# A helical minibinder against bacterial sigma-54

The target was a bacterial protein annotated as RNA polymerase subunit sigma-54, possibly a single domain of it.

Target sequence: MQKPVQVTFRNLDRSEAIVDIVEEKASKLEHYFDQIISCHVVIEKPHKHQHKGEHFHVRVDIKVPNTEIVTGRDPEQDTRHVDLHSAINDAFEASTRRLKAHVDRLQGL

Starting binder, 63 residues: MPETEDEILESFLRVSRALLRDLRRALRRAGGDPEARREAIAEFLRAFRHIFQEFLERLRRAQ

Predicted starting complex, target first:
């Protein structure tokens, strides 16, 4: 086992399915760039808002040599994040895009 | 390297099993409360739709 990705649940119950999804997505990042130092994913449900329904916030912190790549730092209020799986997918797509840009910069591309 | 079909199938089975485990737990917590049961089933169906759509997309890309 490589070092495990750290997954934190705030204000919602831990889910084995979500952990498996996050671990799989993180392993794809490691396959792309093998110098990832750590990956920390924070999944939270904000305090209840009676007329907004469930909103989810996912933050992905990727530490690589000399820098950190952080996505989802600010909570968003758009409705595209009413579904946790969509929020996770979007956070990892953004993290992947930023990681690839970082790697390209290291290679002078 | 592209994913193999076996990798894609294994991933789908693993996540599907975990979703069913989560559903079972949610139904036990709901007991006989019809609203809570309906919400547990709806959440399962939403999650399953997403993993199934991703599964089909990954199979398509492996072609």
């Amino acid at each position: 086992m490589q070092k495990p990705v750290q997954v934190t649940f705030r204000n919602l119950d831990r889910s084995e399915a979500i952990v498996d999804i996050v671990e799989e997505k993180a392993s794809k990042l490691e396959h792309y760039f093998d110098q990832i130092i750590s990956c920390h994913v924070v999944i939270e449900k904000p305090h209840k808002h009676q007329h907004k329904g469930e909103h989810f916030h996912v933050r992905v912190d990727i530490k690589v040599p000399n820098t950190e790549i952080v996505t989802g730092r600010d909570p968003e209020q758009d409705t595209r994040h009413v579904d946790l799986h969509s929020a996770i997918n979007d956070a990892f797509e953004a993290s992947t895009r930023r990681l690839k840009a970082h790697v390209d910069r290291l290679q002078g591309l | 390297m592209p994913e193999t079909e076996d990798e894609i199938l294994e991933s789908f089975l693993r996540v599907s099993r975990a979703l069913l485990r989560d559903l079972r737990r949610a139904l036990r917590r709901a007991g006989g409360d019809p609203e809570a049961r309906r919400e547990a089933i709806a959440e399962f169906l939403r999650a399953f739709r997403h993993i199934f759509q991703e599964f089909l997309e990954r199979l398509r890309r492996a072609q």

The site took in a helical stretch of the target bearing Glu16, Ala17, Asp20, Ile21, Glu24 and Lys28, preceded by Asp13 and Ser15 in a loop. Asp83, in another loop, and the helical His85 and Ser86 completed it.

All structures and binding outcomes described here were computed, and none was measured. The starting binder, which the calculation could not place reliably on the target, served as the current lead at the outset.

## The helical faces

Trial 1 combined Glu3Gln, in the binder's opening loop, with His50Phe in helix 2, and was a predicted loss. The edits removed a negative charge and replaced a polar ring with a hydrophobic one. Neither design had a dependable pose, so contacts could not explain the result.

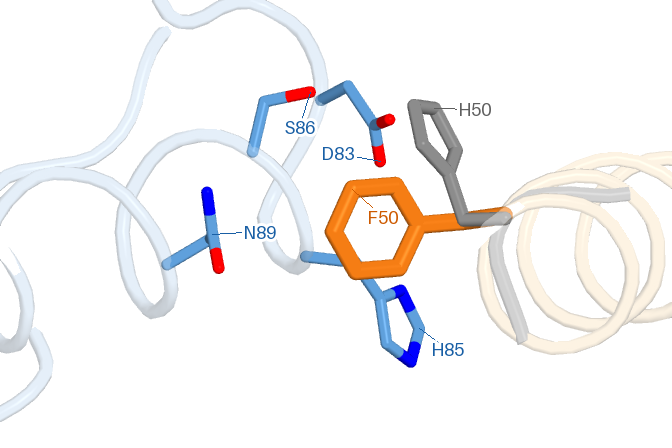
His50Phe, with the old side chain in gray, the new one in orange, and target Asp83, His85, Ser86 and Asn89 in blue. In every panel, a dashed line is a polar contact in that particular model; the text goes by what most predictions agree on, which may be fewer bonds.

Trial 2 made Asp6Arg and Val15Ile in helix 1, for a large predicted gain. The binder now took a defined position, with Ile15 resting against target Ile21 and Arg6 making no lasting contact. Isoleucine's extra carbon may have improved the hydrophobic fit, although the edits were not tested separately. Both were carried forward.

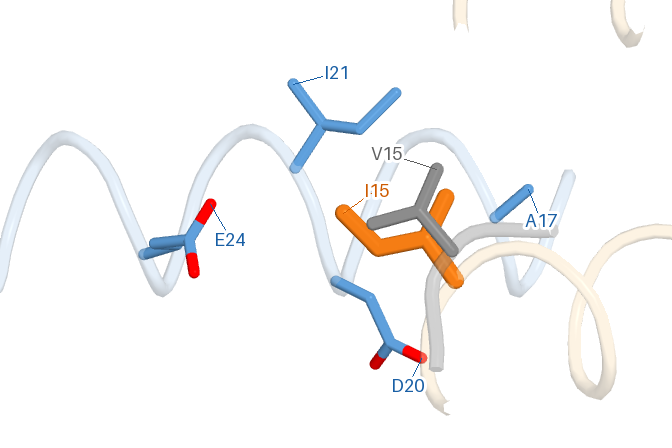
Val15Ile with target Ala17, Asp20, Ile21 and Glu24.

Trial 3, Ala18Gly in helix 1 and Ala47Lys in helix 2, was strongly disfavored by the calculation. In the current lead, Ala18 lay against target Glu16 and Ala17, while Ala47 grazed target His85. The variant had no reliable pose. Glycine removes a packing methyl and tends to loosen helices, and lysine adds bulk and charge, so either could have been responsible.

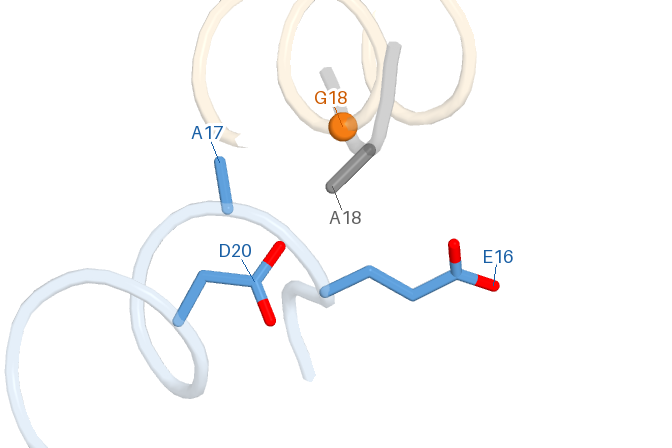
Ala18Gly with target Glu16, Ala17 and Asp20.

## Helix 1 and the target's charged stretch

In trial 4, the helix 1 edits Arg14Tyr, Asp22Arg and Arg25Lys were predicted to impair binding severely. Arg14 had formed a salt bridge with target Glu24, and Arg25 another with target Glu16. Asp22 had hydrogen-bonded to target Ser15 and to the backbone of Glu16 and Ala17, despite the nearby negative charge of Glu16. Aspartate suits the exposed backbone amides at the start of a helix, and arginine cannot accept their hydrogen bonds. This may partly explain why the variant could no longer be placed with confidence.

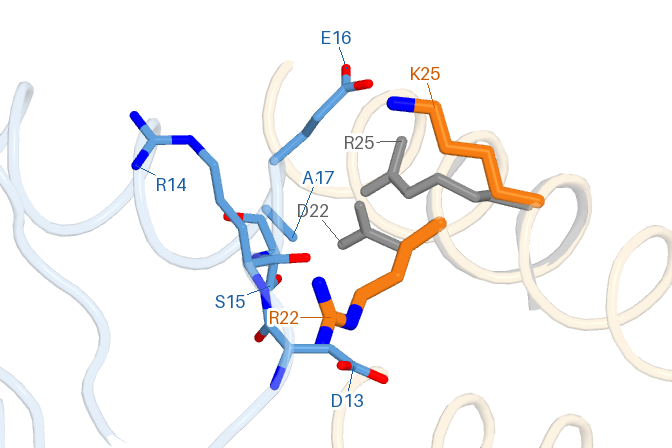
Asp22Arg and Arg25Lys, laid onto the earlier design's pose, with target residues Asp13 through Ala17.

Trial 5 paired Ile15Val with Arg29Met and gave a large predicted loss. The edits shortened the side chain facing target Ile21 and removed the charge that had bridged to target Asp13, and no dependable pose remained. This agreed with a role for Ile15 in trial 2, though the missing salt bridge could also have accounted for it.

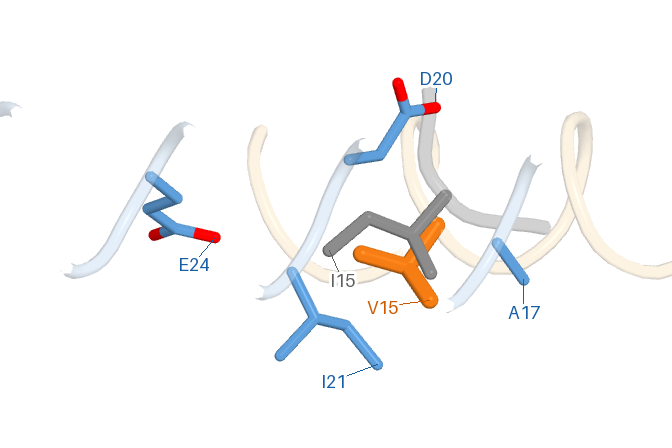
Ile15Val with target Ala17, Asp20, Ile21 and Glu24.

Trial 6, Glu3Ile with Arg29Lys, was predicted to be very harmful. Lys29 preserved the salt bridge to target Asp13, whereas Ile3 gave up the one Glu3 had made with target Lys28 and found no steady partner. The loss of that charge pair in the opening loop was the likelier cause.

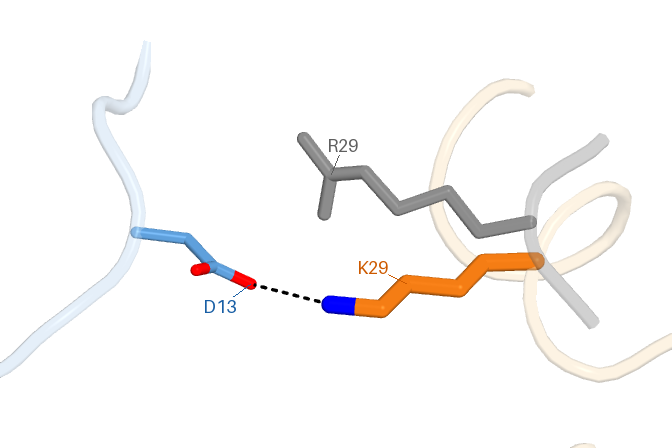
Arg29Lys with target Asp13.

Trial 7 introduced Ile15Thr and Ala18Val, which the calculation strongly disfavored. The old side chains had met target Ile21 and the Glu16–Ala17 pair, respectively, but the variant's position was uncertain. Threonine would offer a hydroxyl to a hydrophobic partner, and both new residues branch close to the backbone, which helices tolerate poorly. Either effect may have contributed.

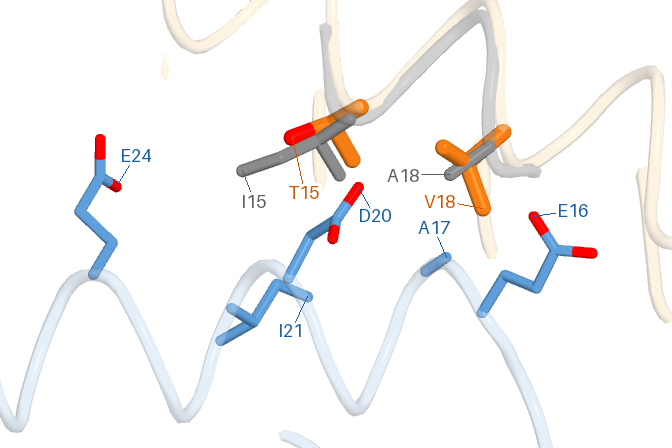
Ile15Thr and Ala18Val, laid onto the earlier design's pose, with target Glu16, Ala17, Asp20, Ile21 and Glu24.

Trial 8 brought together Ala18Arg, Arg21Lys and Ala47Asn, for a predicted loss. Arg18 kept alanine's packing partners and added salt bridges to target Glu16 and Asp20. Asn47 hydrogen-bonded to target His85, and binder Arg14 and Ile15 gained contact with target Asp20. However, Lys21 lost the packing and salt bridge that Arg21 had made with target Glu16, and binder Asp22 lost its packing and backbone hydrogen bond to that same residue. The new contacts, and relief from the like-charge pairing at Asp22, apparently did not repay this disruption.

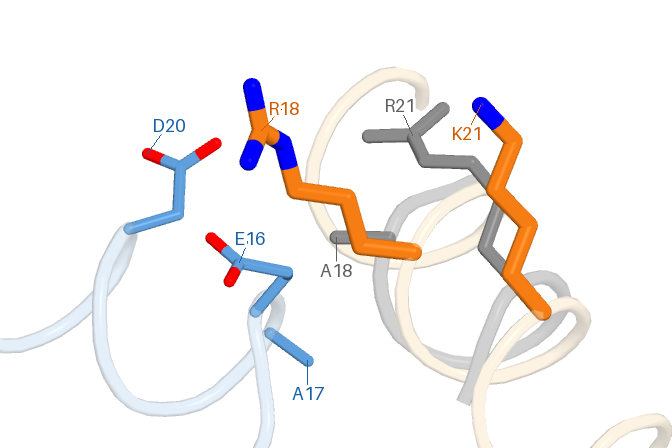
Ala18Arg and Arg21Lys with target Glu16, Ala17 and Asp20.

In trial 9, Arg24Glu and Arg29Lys, both in helix 1, were predicted to improve binding. Binder position 24 had no steady target contact before or after, and Lys29 bridged to target Asp13 as arginine had, so the contacts did not explain the gain. Both edits entered the current lead. The presence of Lys29 here strengthened the inference that Glu3Ile had caused the loss in trial 6.

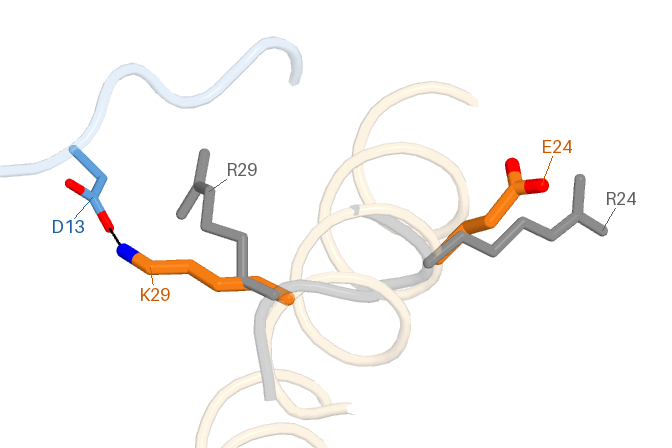
Arg29Lys and Arg24Glu with target Asp13.

## The surfaces around target Ser15 and Glu24

Trial 10, Asp22Asn in helix 1 and Ile51Thr in helix 2, produced a large predicted loss. The variant lacked a trustworthy pose. Asparagine keeps aspartate's shape but lacks its charge, and may have been a poorer acceptor for target Ser15 and the adjacent backbone. Threonine also shrank the hydrophobic surface that Ile51 had laid against target His85, so the cause remained ambiguous.

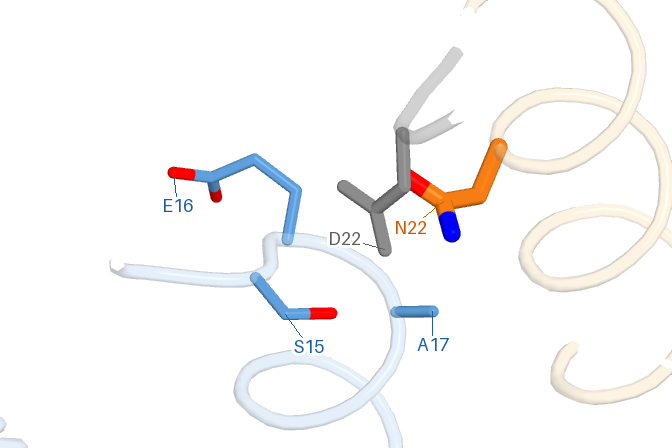
Asp22Asn with target Ser15, Glu16 and Ala17.

The edits of trial 11, Arg14Asn and Leu19Met, were predicted to be very harmful. Arg14's salt bridge to target Glu24 gave way to a glancing contact between Asn14 and target Asp20. Met19 sat against target Ala17 as leucine had, and binder Ile51 gained contact with target Ile21. Replacing the long, positive side chain at position 14 with a short, neutral one was the most plausible cause.

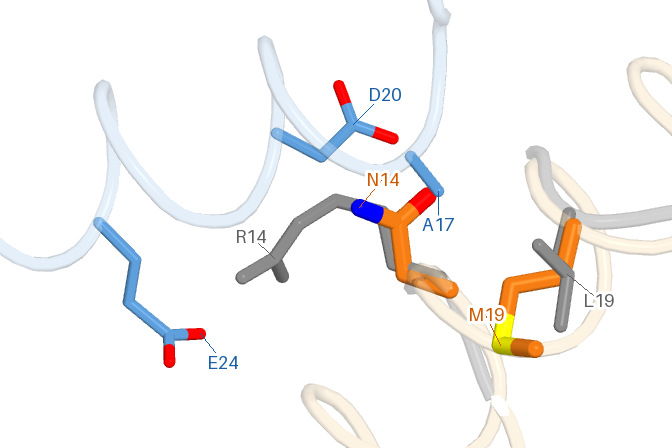
Arg14Asn and Leu19Met with target Ala17, Asp20 and Glu24.

Trial 12 combined Lys29Asn with Arg58Lys in helix 2 and was strongly disfavored by the calculation. Lys29 had paired with target Asp13, and Arg58 with target Glu24, though close to the like charge of target Lys28. The variant could not be placed reliably. Asparagine cannot form a salt bridge, and lysine lacks arginine's broad hydrogen-bonding head, so both pairings may have suffered.

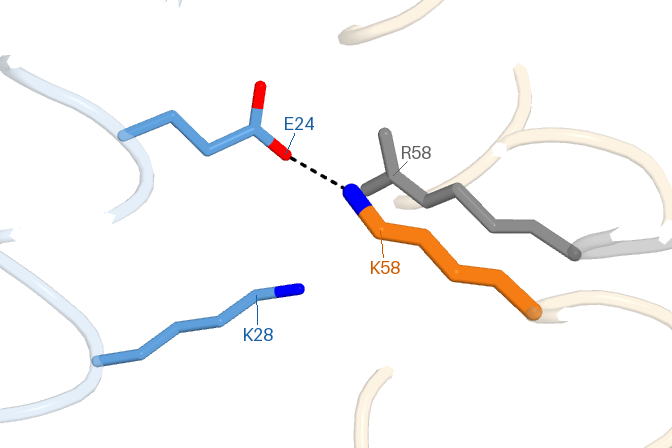
Arg58Lys with target Glu24 and Lys28.

Trial 13, Ser11Gln in helix 1 and Glu54Leu in helix 2, was predicted to impair binding greatly. Ser11 had hydrogen-bonded to target Glu24, while Glu54 had only brushed target Lys25. The variant had no settled pose. Glutamine may have been too long to reproduce serine's bond, but an effect of putting leucine among charged neighbors could not be excluded.

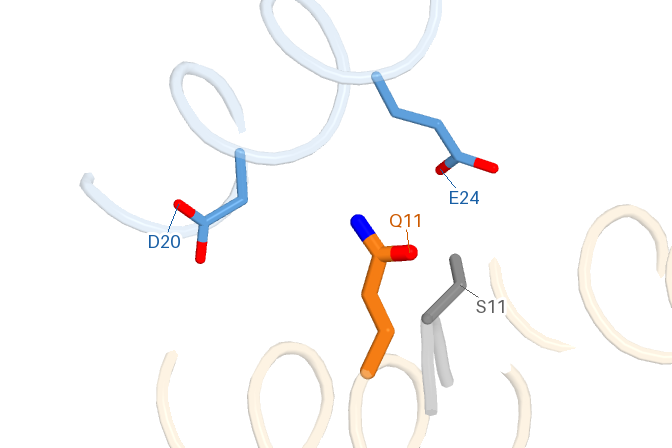
Ser11Gln with target Asp20 and Glu24.

## Helix 2 opposite target His85 and Lys28

Trial 14 made Met1Ser, Leu19Ala and Ala47Ser, and the calculation favored it. Ser47 turned a marginal contact with target His85 into a hydrogen bond. Ala19 touched target Ala17 more lightly than leucine had, and position 1, in the opening loop, still had no steady partner. The new hydroxyl offered the simplest explanation, although it was not tested alone, and a hydrogen bond to the same histidine had not rescued trial 8. All three edits were carried forward.

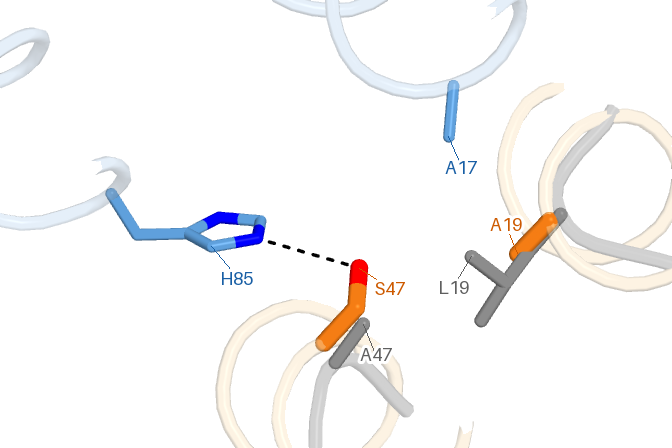
Leu19Ala and Ala47Ser with target Ala17 and His85.

In trial 15, Glu3Asn, Arg46Phe and Arg58Phe gave a predicted loss. The salt bridges from Glu3 to target Lys28 and from Arg58 to target Glu24 disappeared, and Phe58 only skimmed Lys28. Unlike Arg46, Phe46 lay against target Asp83, but binder His50 lost its hydrogen bond and packing there. Elsewhere, binder Ile15 reached target Asp20 and binder Glu54 hydrogen-bonded to target Asn89. These additions seemed a poor exchange for the polar contacts lost.

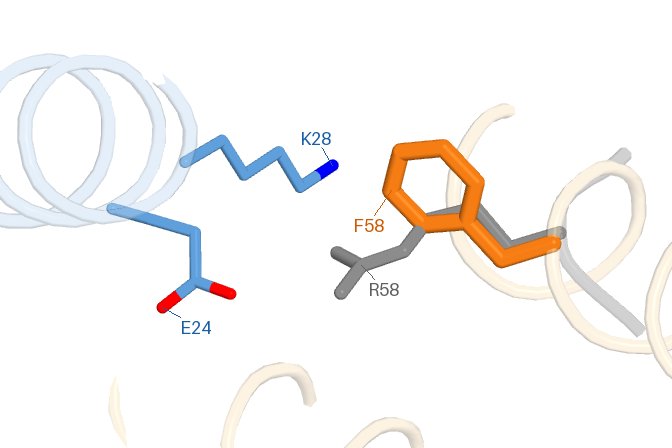
Arg58Phe with target Glu24 and Lys28.

Trial 16, Arg21Ile with Arg58Tyr, was predicted to be harmful. Ile21 of the binder lost arginine's salt bridge to target Glu16, and Tyr58 traded the bridge to target Glu24 for a hydrogen bond to target Lys28. Binder Glu54 gained a salt bridge with target Lys25, but binder Glu3 lost its own with Lys28, and binder Arg25 stopped packing against Glu16. As in trial 15, removing the repulsion at position 58 apparently did not offset the broken charge pairs.

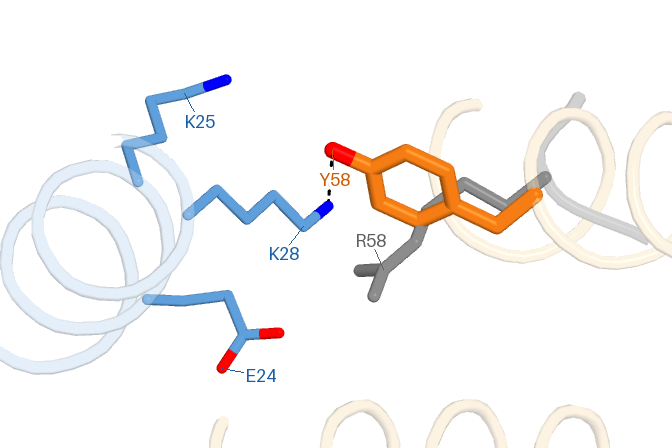
Arg58Tyr with target Glu24, Lys25 and Lys28.

## The interface as a whole

The best design was that of trial 14, a large predicted gain over the start, with a confidently modelled interface. It carried Met1Ser, Asp6Arg, Val15Ile, Leu19Ala, Arg24Glu, Arg29Lys and Ala47Ser.

Final sequence: SPETEREILESFLRISRAALRDLERALRKAGGDPEARREAIAEFLRSFRHIFQEFLERLRRAQ

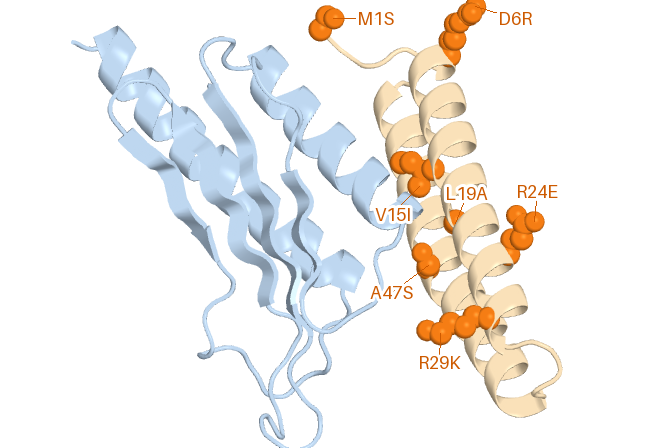
The final complex, with the target in pale blue, the binder in pale orange and side chains that differ from the start as orange spheres.

The predictions favored a small hydrophobic center, with binder Ile15 against target Ile21 and binder Ala18 against target Glu16 and Ala17. Around it, they favored positive side chains facing the target's acids: Arg14 and Arg58 for Glu24, Arg21 and Arg25 for Glu16, and lysine or arginine at position 29 for Asp13. Binder Glu3 supplied the opposite charge for target Lys28.

Compact hydrogen-bonding residues completed the favored surface. Binder Asp22 met target Ser15 and the neighboring backbone, Ser11 met target Glu24, Ser47 met target His85, and His50 bonded to target Asp83 while resting against His85.

The calculation disfavored designs that shrank Ile15, replaced Ala18 or Asp22, lengthened Ser11, or exchanged salt-bridging residues for neutral ones, even when new contacts appeared. Because every trial combined edits, these preferences remained inferences about the individual positions.